A minibinder against a Thalassobaculum toxin

Target toxin, possibly a single domain of it: MALYRVSRKAQSDIRDIGLHTQRQWGAGQRRKYLAGMEHRFRQLAENPDIAPERTEFNPPVRLARYEKHWVVYLVEPDGVFIVRVVHERMHLPDHLSDT

Starting binder, 94 residues: DESDKEYEKMSPEELLEKLRELAEKAKKENPETGLGVPFFQNLAAYIAVLLGKRSSGEKKEKYAEALKELVKIKSGDVSDIDKMLEILEKVINQ

Structure prediction before any mutation:
Amino acid sequence: MALYRVSRKAQSDIRDIGLHTQRQWGAGQRRKYLAGMEHRFRQLAENPDIAPERTEFNPPVRLARYEKHWVVYLVEPDGVFIVRVVHERMHLPDHLSDT
Amino acid sequence: DESDKEYEKMSPEELLEKLRELAEKAKKENPETGLGVPFFQNLAAYIAVLLGKRSSGEKKEKYAEALKELVKIKSGDVSDIDKMLEILEKVINQ
Repeated sequence: MALYRVSRKAQSDIRDIGLHTQRQWGAGQRRKYLAGMEHRFRQLAENPDIAPERTEFNPPVRLARYEKHWVVYLVEPDGVFIVRVVHERMHLPDHLSDT
Repeated sequence: DESDKEYEKMSPEELLEKLRELAEKAKKENPETGLGVPFFQNLAAYIAVLLGKRSSGEKKEKYAEALKELVKIKSGDVSDIDKMLEILEKVINQ
């Protein structure tokens, strides 16, 4: 079974998304949004090539959309490694430089 | 979606046992990085909301406090899963 691993920075990203979602829309929407995000990660693990490599980043990463966020990931032999989860309105080069 | 409907039918004790099962699976699959800790936190928080809705009086208030404690736990540490289980266990068992 294909697996996903989550970087420590991505875990922090997911936590911050959950807190923000709960503040804005309540615990029900937090539940839905994060459960959907986990499902998306499993989909990427099963089909890592769904998005092309983006060579404008160093190292190159792949970007997949989930709702209002970009899932930044790398392909591994047995699945994917989730590097960051960033809001769609963020300037990606600046946010990825910290990883 | 289907999992949430199933959880809505479960007793507090069944939900706690389900959480223990999922916690052990998460620890085994990625013990070093705490894979799924924010997702486990999300489920634990949902269960607190669910059980709070079924409750009244003091018990309802205890679940509301449990929710506040659950969402404050920092991500990324596998030991946080055990803390979250303990928070819910206290309210369920009194």

The site comprised a strand of the target (Y4 to V6) and a helical surface rich in arginine. Binder helix 3 supplied most of the starting interface: L35 lay against the strand, P38 against target Q11 and I14, and F39 against a largely hydrophobic patch that included target I14, L34 and F41. Binder Q41 hydrogen-bonded to target R30, and binder N42, Y46 and D4 all met target R31. All structures and binding effects were computed, not measured. Each mutant was made from, and compared with, the best design so far, called the parent.

1. With L43F/G76A, predicted binding dropped sharply. Binder L43, in helix 3, had only grazed target R31, while the backbone of loop residue G76 had hydrogen-bonded to target R8 and Q11. The mutant could not be placed reliably on the target, so neither change could be singled out. The starting design remained the parent.

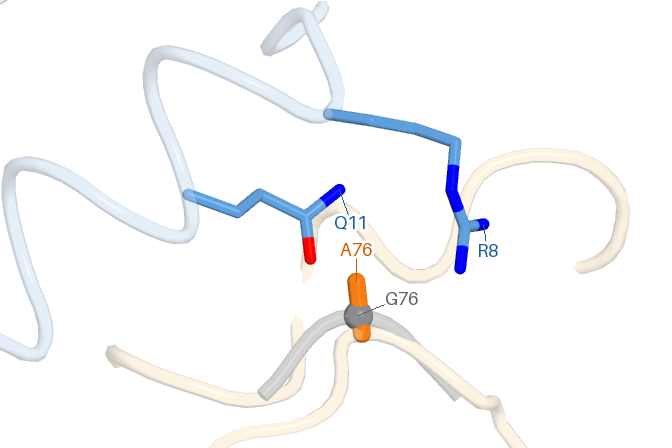
G76A overlaid on the parent's pose near target R8 and Q11, with the old side chain in gray, the new one in orange and target residues in blue. In every panel, a dashed line is a polar contact in that particular model; a bond that most other predictions lack is treated as absent in the text.

2. The V71M mutant was predicted to bind about as well as the parent. In helix 4, the valine had lightly touched target L19, Q22 and R30. The longer methionine packed against R30, and binder G34 gained a backbone hydrogen bond to target Q11. These contacts brought no evident benefit, and valine was retained.

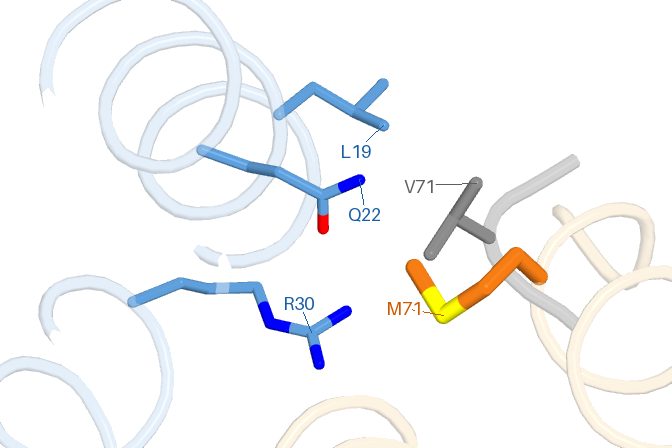
V71M with target L19, Q22 and R30.

3. Introducing D4N/L35F made for a weaker binder in the model. Binder D4, in helix 1, had formed a salt bridge with target R31, and L35 had rested on the target strand. No dependable pose emerged. Loss of the charge, a poor fit of the bulkier ring, or both may have been responsible. Neither change was kept.

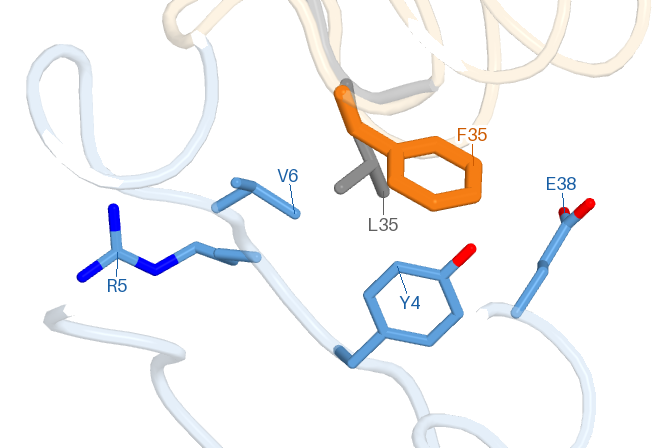
L35F with target Y4, R5, V6 and E38.

4. Computed binding fell steeply with G34E/P38N. Binder G34, in the loop before helix 3, had brushed target Q11, and P38 had packed against target Q11 and I14. The mutant's position was left uncertain. Polar side chains may have suited this close approach less well than glycine and the compact, nonpolar proline, and the parent stood.

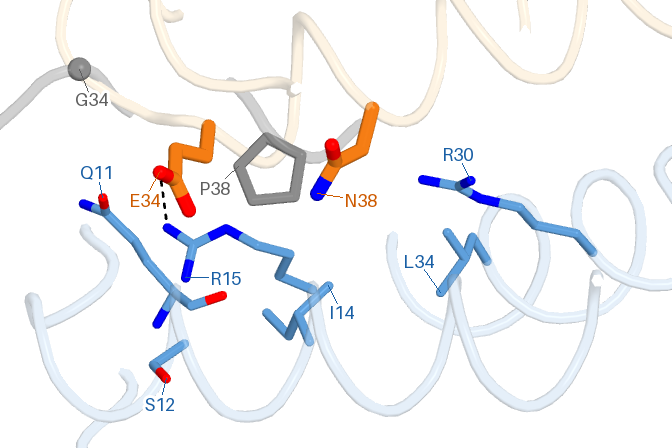
P38N and G34E with target Q11, S12, I14, R15, R30 and L34.

5. The E32K/G76D mutant was judged better than the parent in predicted binding. Binder position 32, in helix 2, made no lasting contact as either residue. D76 kept the backbone hydrogen bond to target R8 but not that to Q11, and binder K74 gained one to target R15. An acidic residue plausibly suited this arginine-rich edge, although its effect was not separated from that of E32K. Both changes were carried forward.

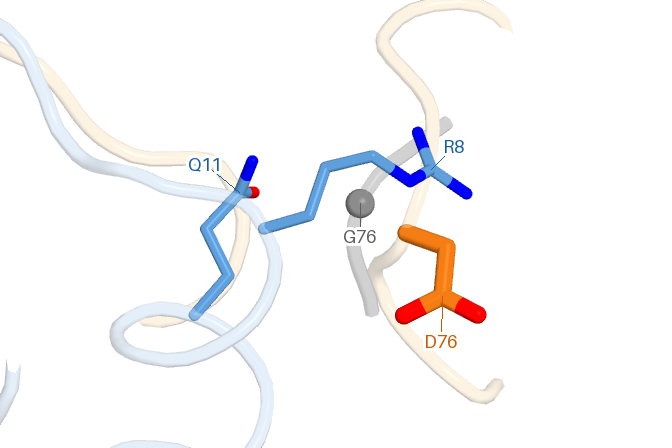
G76D with target R8 and Q11.

6. Swapping in N30Q gave a stronger predicted binder. The asparagine, in helix 2, had made no consistent contact, whereas the glutamine, one methylene longer, hydrogen-bonded to target Q11. The pose also shifted: binder D4 met target A27 and G28, and binder T33 packed on target Y4, while binder P38 left target I14 and F39 left target Y4 and M37. The added reach probably helped to favor this arrangement. The mutant became the parent.

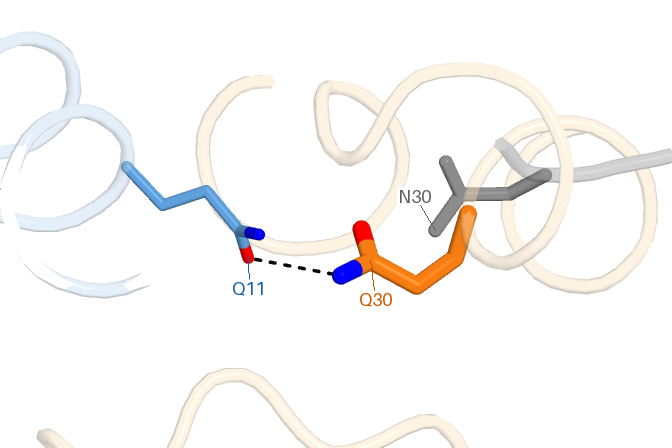
N30Q with target Q11, the earlier binder overlaid on the new pose.

7. On reverting with D76G, modelled binding dropped sharply. In the shifted pose, binder D76 had packed against target Q11 and formed a salt bridge with R15. Glycine could supply neither side-chain contact, and no reliable pose was found. Because the starting design had docked with glycine here, this single change suggested that the new arrangement had come to depend on the aspartate, which was retained.

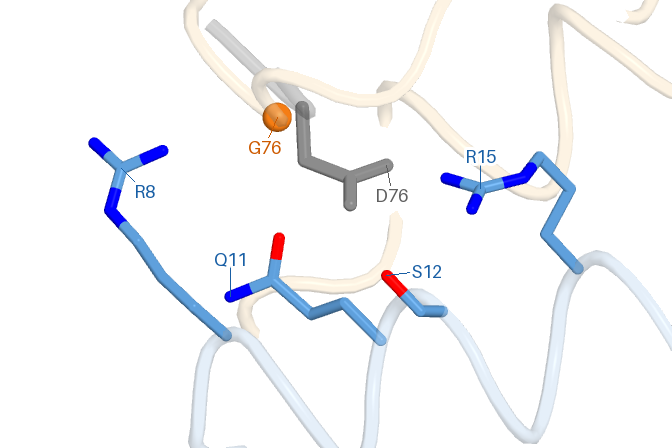
D76G overlaid on the parent's pose, with target R8, Q11, S12 and R15.

8. The P38W/Q41E/L43Y mutant was predicted to bind far worse than the parent. All three positions lay in helix 3, where P38 and Q41 had packed against target R15 and L43 had skimmed target R30. The model found no convincing placement. Two large aromatic rings may have crowded the interface, obscuring any benefit of a glutamate near arginine. The changes were discarded.

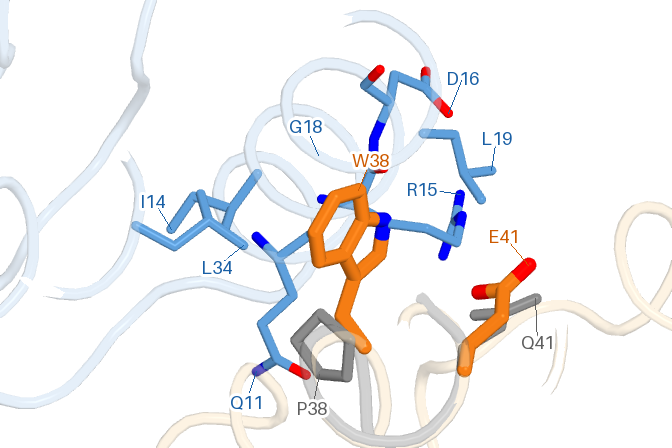
P38W and Q41E overlaid on the parent's pose, with target Q11, I14, R15, D16, G18, L19 and L34.

9. Introducing R54K/S75G produced a much stronger binder in the prediction. Binder position 54, in helix 3, had no persistent contact before or after. Loop residue 75 lost its backbone hydrogen bond to target R8, and the neighboring D76 moved from target Q11 to pack against R8. Binder L35 and N42 lost packing on target I14 and L19, respectively. Glycine may have let the loop settle more comfortably, but the contacts did not explain so large a gain. The pair was carried forward.

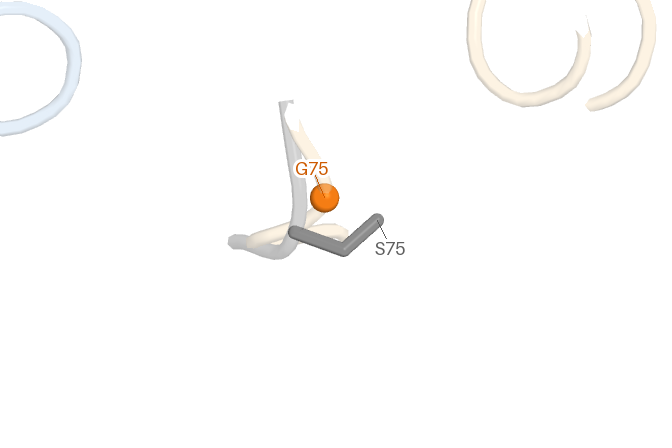
S75G, with no target residue near enough to be drawn.

10. Predicted binding declined steeply with E13K/L43E. Binder position 13, in helix 2, stayed clear of the target. Where L43 had scarcely reached target R30, the glutamate formed salt bridges with both R30 and R31 and packed against R31. These complementary charges did not account for the decline, and the parent was unchanged.

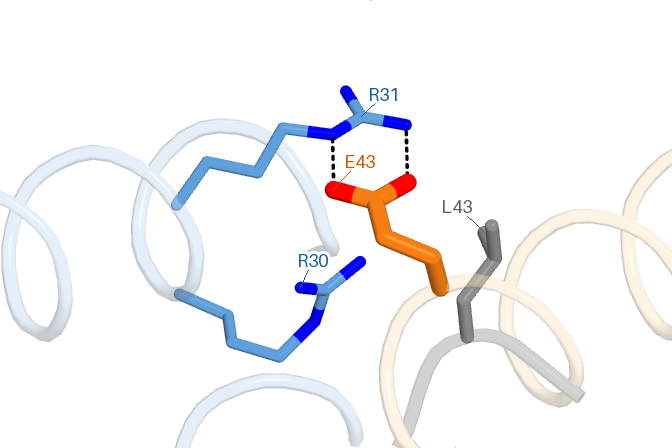
L43E with target R30 and R31.

11. The single mutant L43E was also judged far worse in computed binding. The glutamate packed and paired with target R31, and binder Y46 gained contact with the same arginine, but binder N42 lost its hydrogen bond to the backbone of target R15. L43E alone was therefore unfavorable in this parent, perhaps because the cost of replacing a hydrophobic residue with a charged one outweighed the salt bridge. Leucine was retained.

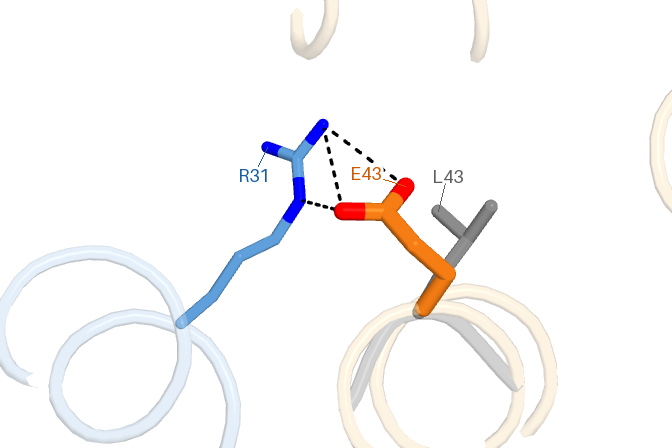
L43E with target R31, the earlier binder overlaid on the new pose.

12. Swapping in L19A/Q41G left an about equally good predicted binder. Binder position 19, in helix 2, made no regular contact, and G41 gave up most of the glutamine's packing on target R15. The backbones of binder L70 and I73 instead hydrogen-bonded to R15, while binder Y46 gained target Q22 and F39 lost target I14. The exchanges appeared to balance, suggesting that binder Q41 was dispensable. The parent was kept.

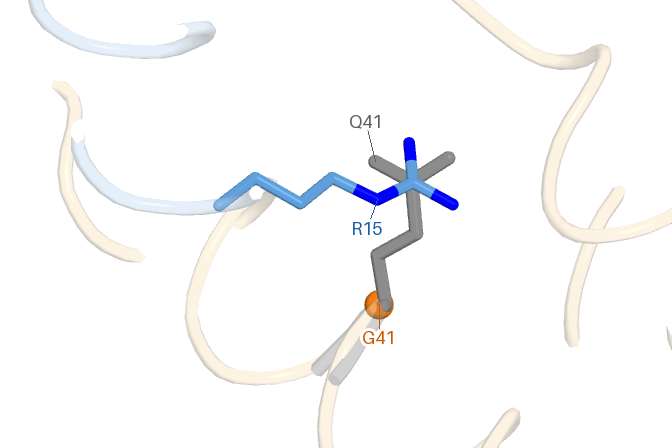
Q41G with target R15.

13. With D4N/K32M/I73V, modelled binding fell markedly. Binder position 4 exchanged its contacts with target A27 and G28 for a hydrogen bond to R31. Binder position 32, formerly just touching target Y4, packed on target L3, and loop position 73 stayed marginal to target R15. The pose shifted, giving binder P38 and F39 more packing but breaking the Q30 hydrogen bond to target Q11 and the hold of T33 on the target strand. Those losses may have dominated. None of the changes was adopted.

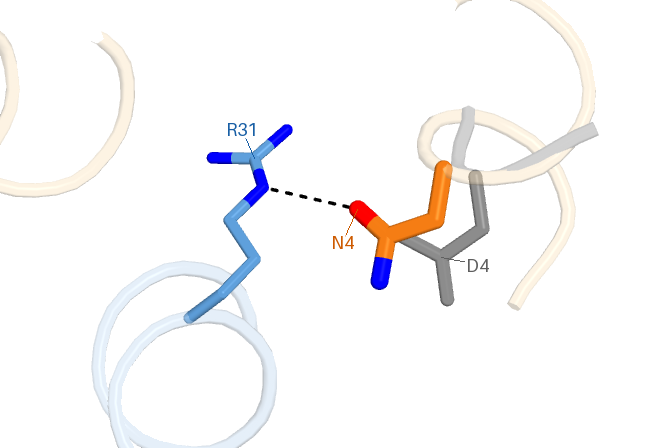
D4N with target R31, the earlier binder overlaid on the new pose.

14. The L43E/E69K mutant was predicted to bind much less well than the parent. Binder E43 again replaced a slight contact with target R30 by packing and a salt bridge with R31. Position 69, in helix 4, did not engage the target with either charge. The result resembled that of L43E alone, and the mutant was set aside.

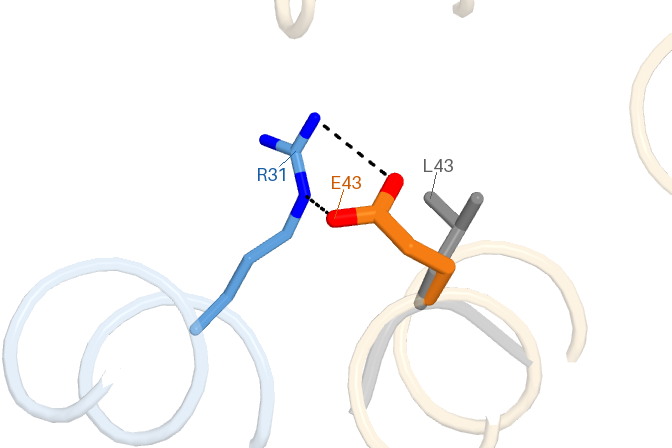
L43E with target R31, the earlier binder overlaid on the new pose.

15. Introducing Q30F/T33I/Q41N gave a far weaker computed binder. Binder F30 could not make the glutamine's hydrogen bond to target Q11. I33 only grazed target Y4 and lacked the backbone hydrogen bond that T33 had made with target V6. Binder N41 left target R15 to hydrogen-bond with R30. As the pose moved, binder P38 and F39 regained earlier packing, but L35 lost target Y4, V6 and E38. As in mutant 13, extra packing by P38 and F39 seemed not to compensate for release of Q11 and the strand. The parent stood.

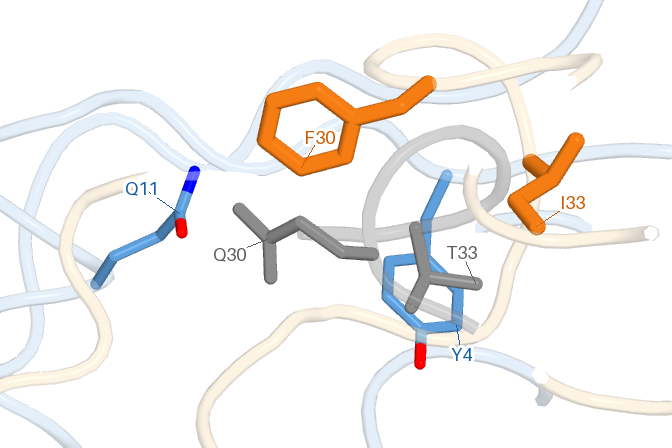
T33I and Q30F with target Y4 and Q11.

16. Predicted binding rose with E13K/L43E/L67A. Binder E43 formed salt bridges with target R30 and R31, in place of the leucine's glancing contact, and binder Y46 gained packing on target Q22. Neither position 13 nor position 67, in helix 4, made steady contact. Only L67A distinguished this design from mutant 10, so it reversed the outcome in that background. The smaller residue may have let the binder's helices repack around E43, but the contacts did not establish this, and L67A was not tested alone. All three changes were kept.

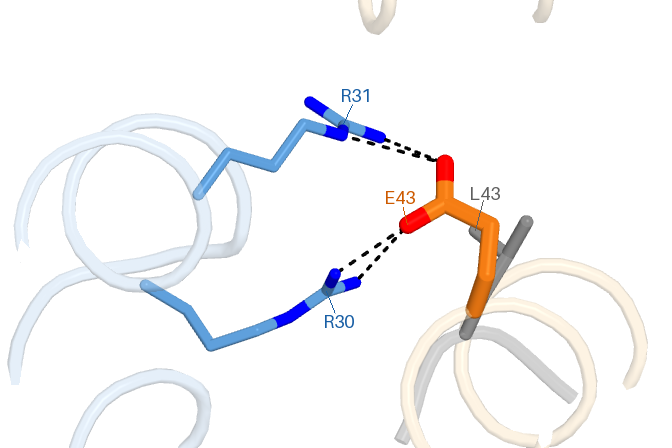
L43E with target R30 and R31.

Mutant 16 was the best design overall, with a confidently modelled interface and far better predicted binding than the start. It carried E13K/N30Q/E32K/L43E/R54K/L67A/S75G/G76D.

Final binder: DESDKEYEKMSPKELLEKLRELAEKAKKEQPKTGLGVPFFQNEAAYIAVLLGKKSSGEKKEKYAEAAKELVKIKGDDVSDIDKMLEILEKVINQ

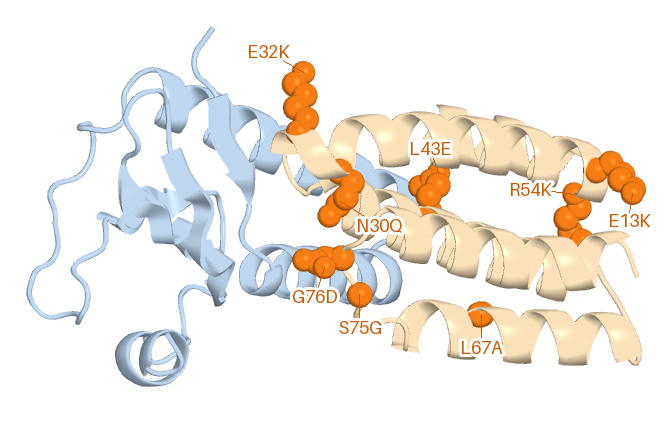
The final complex, with the target in pale blue, the binder in pale orange and side chains that differ from the start as orange spheres.

The predictions favored a nonpolar center flanked by hydrogen bonds and acidic groups. At the center, binder L35 packed on target Y4, V6, E38 and F41, binder F39 on target I14 and L34, and the compact P38 on target Q11 and R15. Beside them, a glutamine at binder position 30 reached target Q11, and T33 paired with the target strand. Binder N42 hydrogen-bonded to the backbone of target R15, while Y46 covered target Q22 and A27.

Acidic residues suited the target's arginines: binder D1 and D4 at R31, E43 at R30 and R31, and D76 at R8, next to a glycine at 75. The glutamate at 43 was favored only in the design that also had alanine at 67, so a salt bridge alone did not ensure a gain. Binder positions 41 and 71 tolerated glycine and methionine, respectively, without benefit. The predictions argued against removing the aspartate at 76 or loosening the hold on target Q11 and the strand. They also disfavored, though only in combined mutants, asparagine at binder position 4 or 38 and aromatic residues at 30, 35, 38 or 43.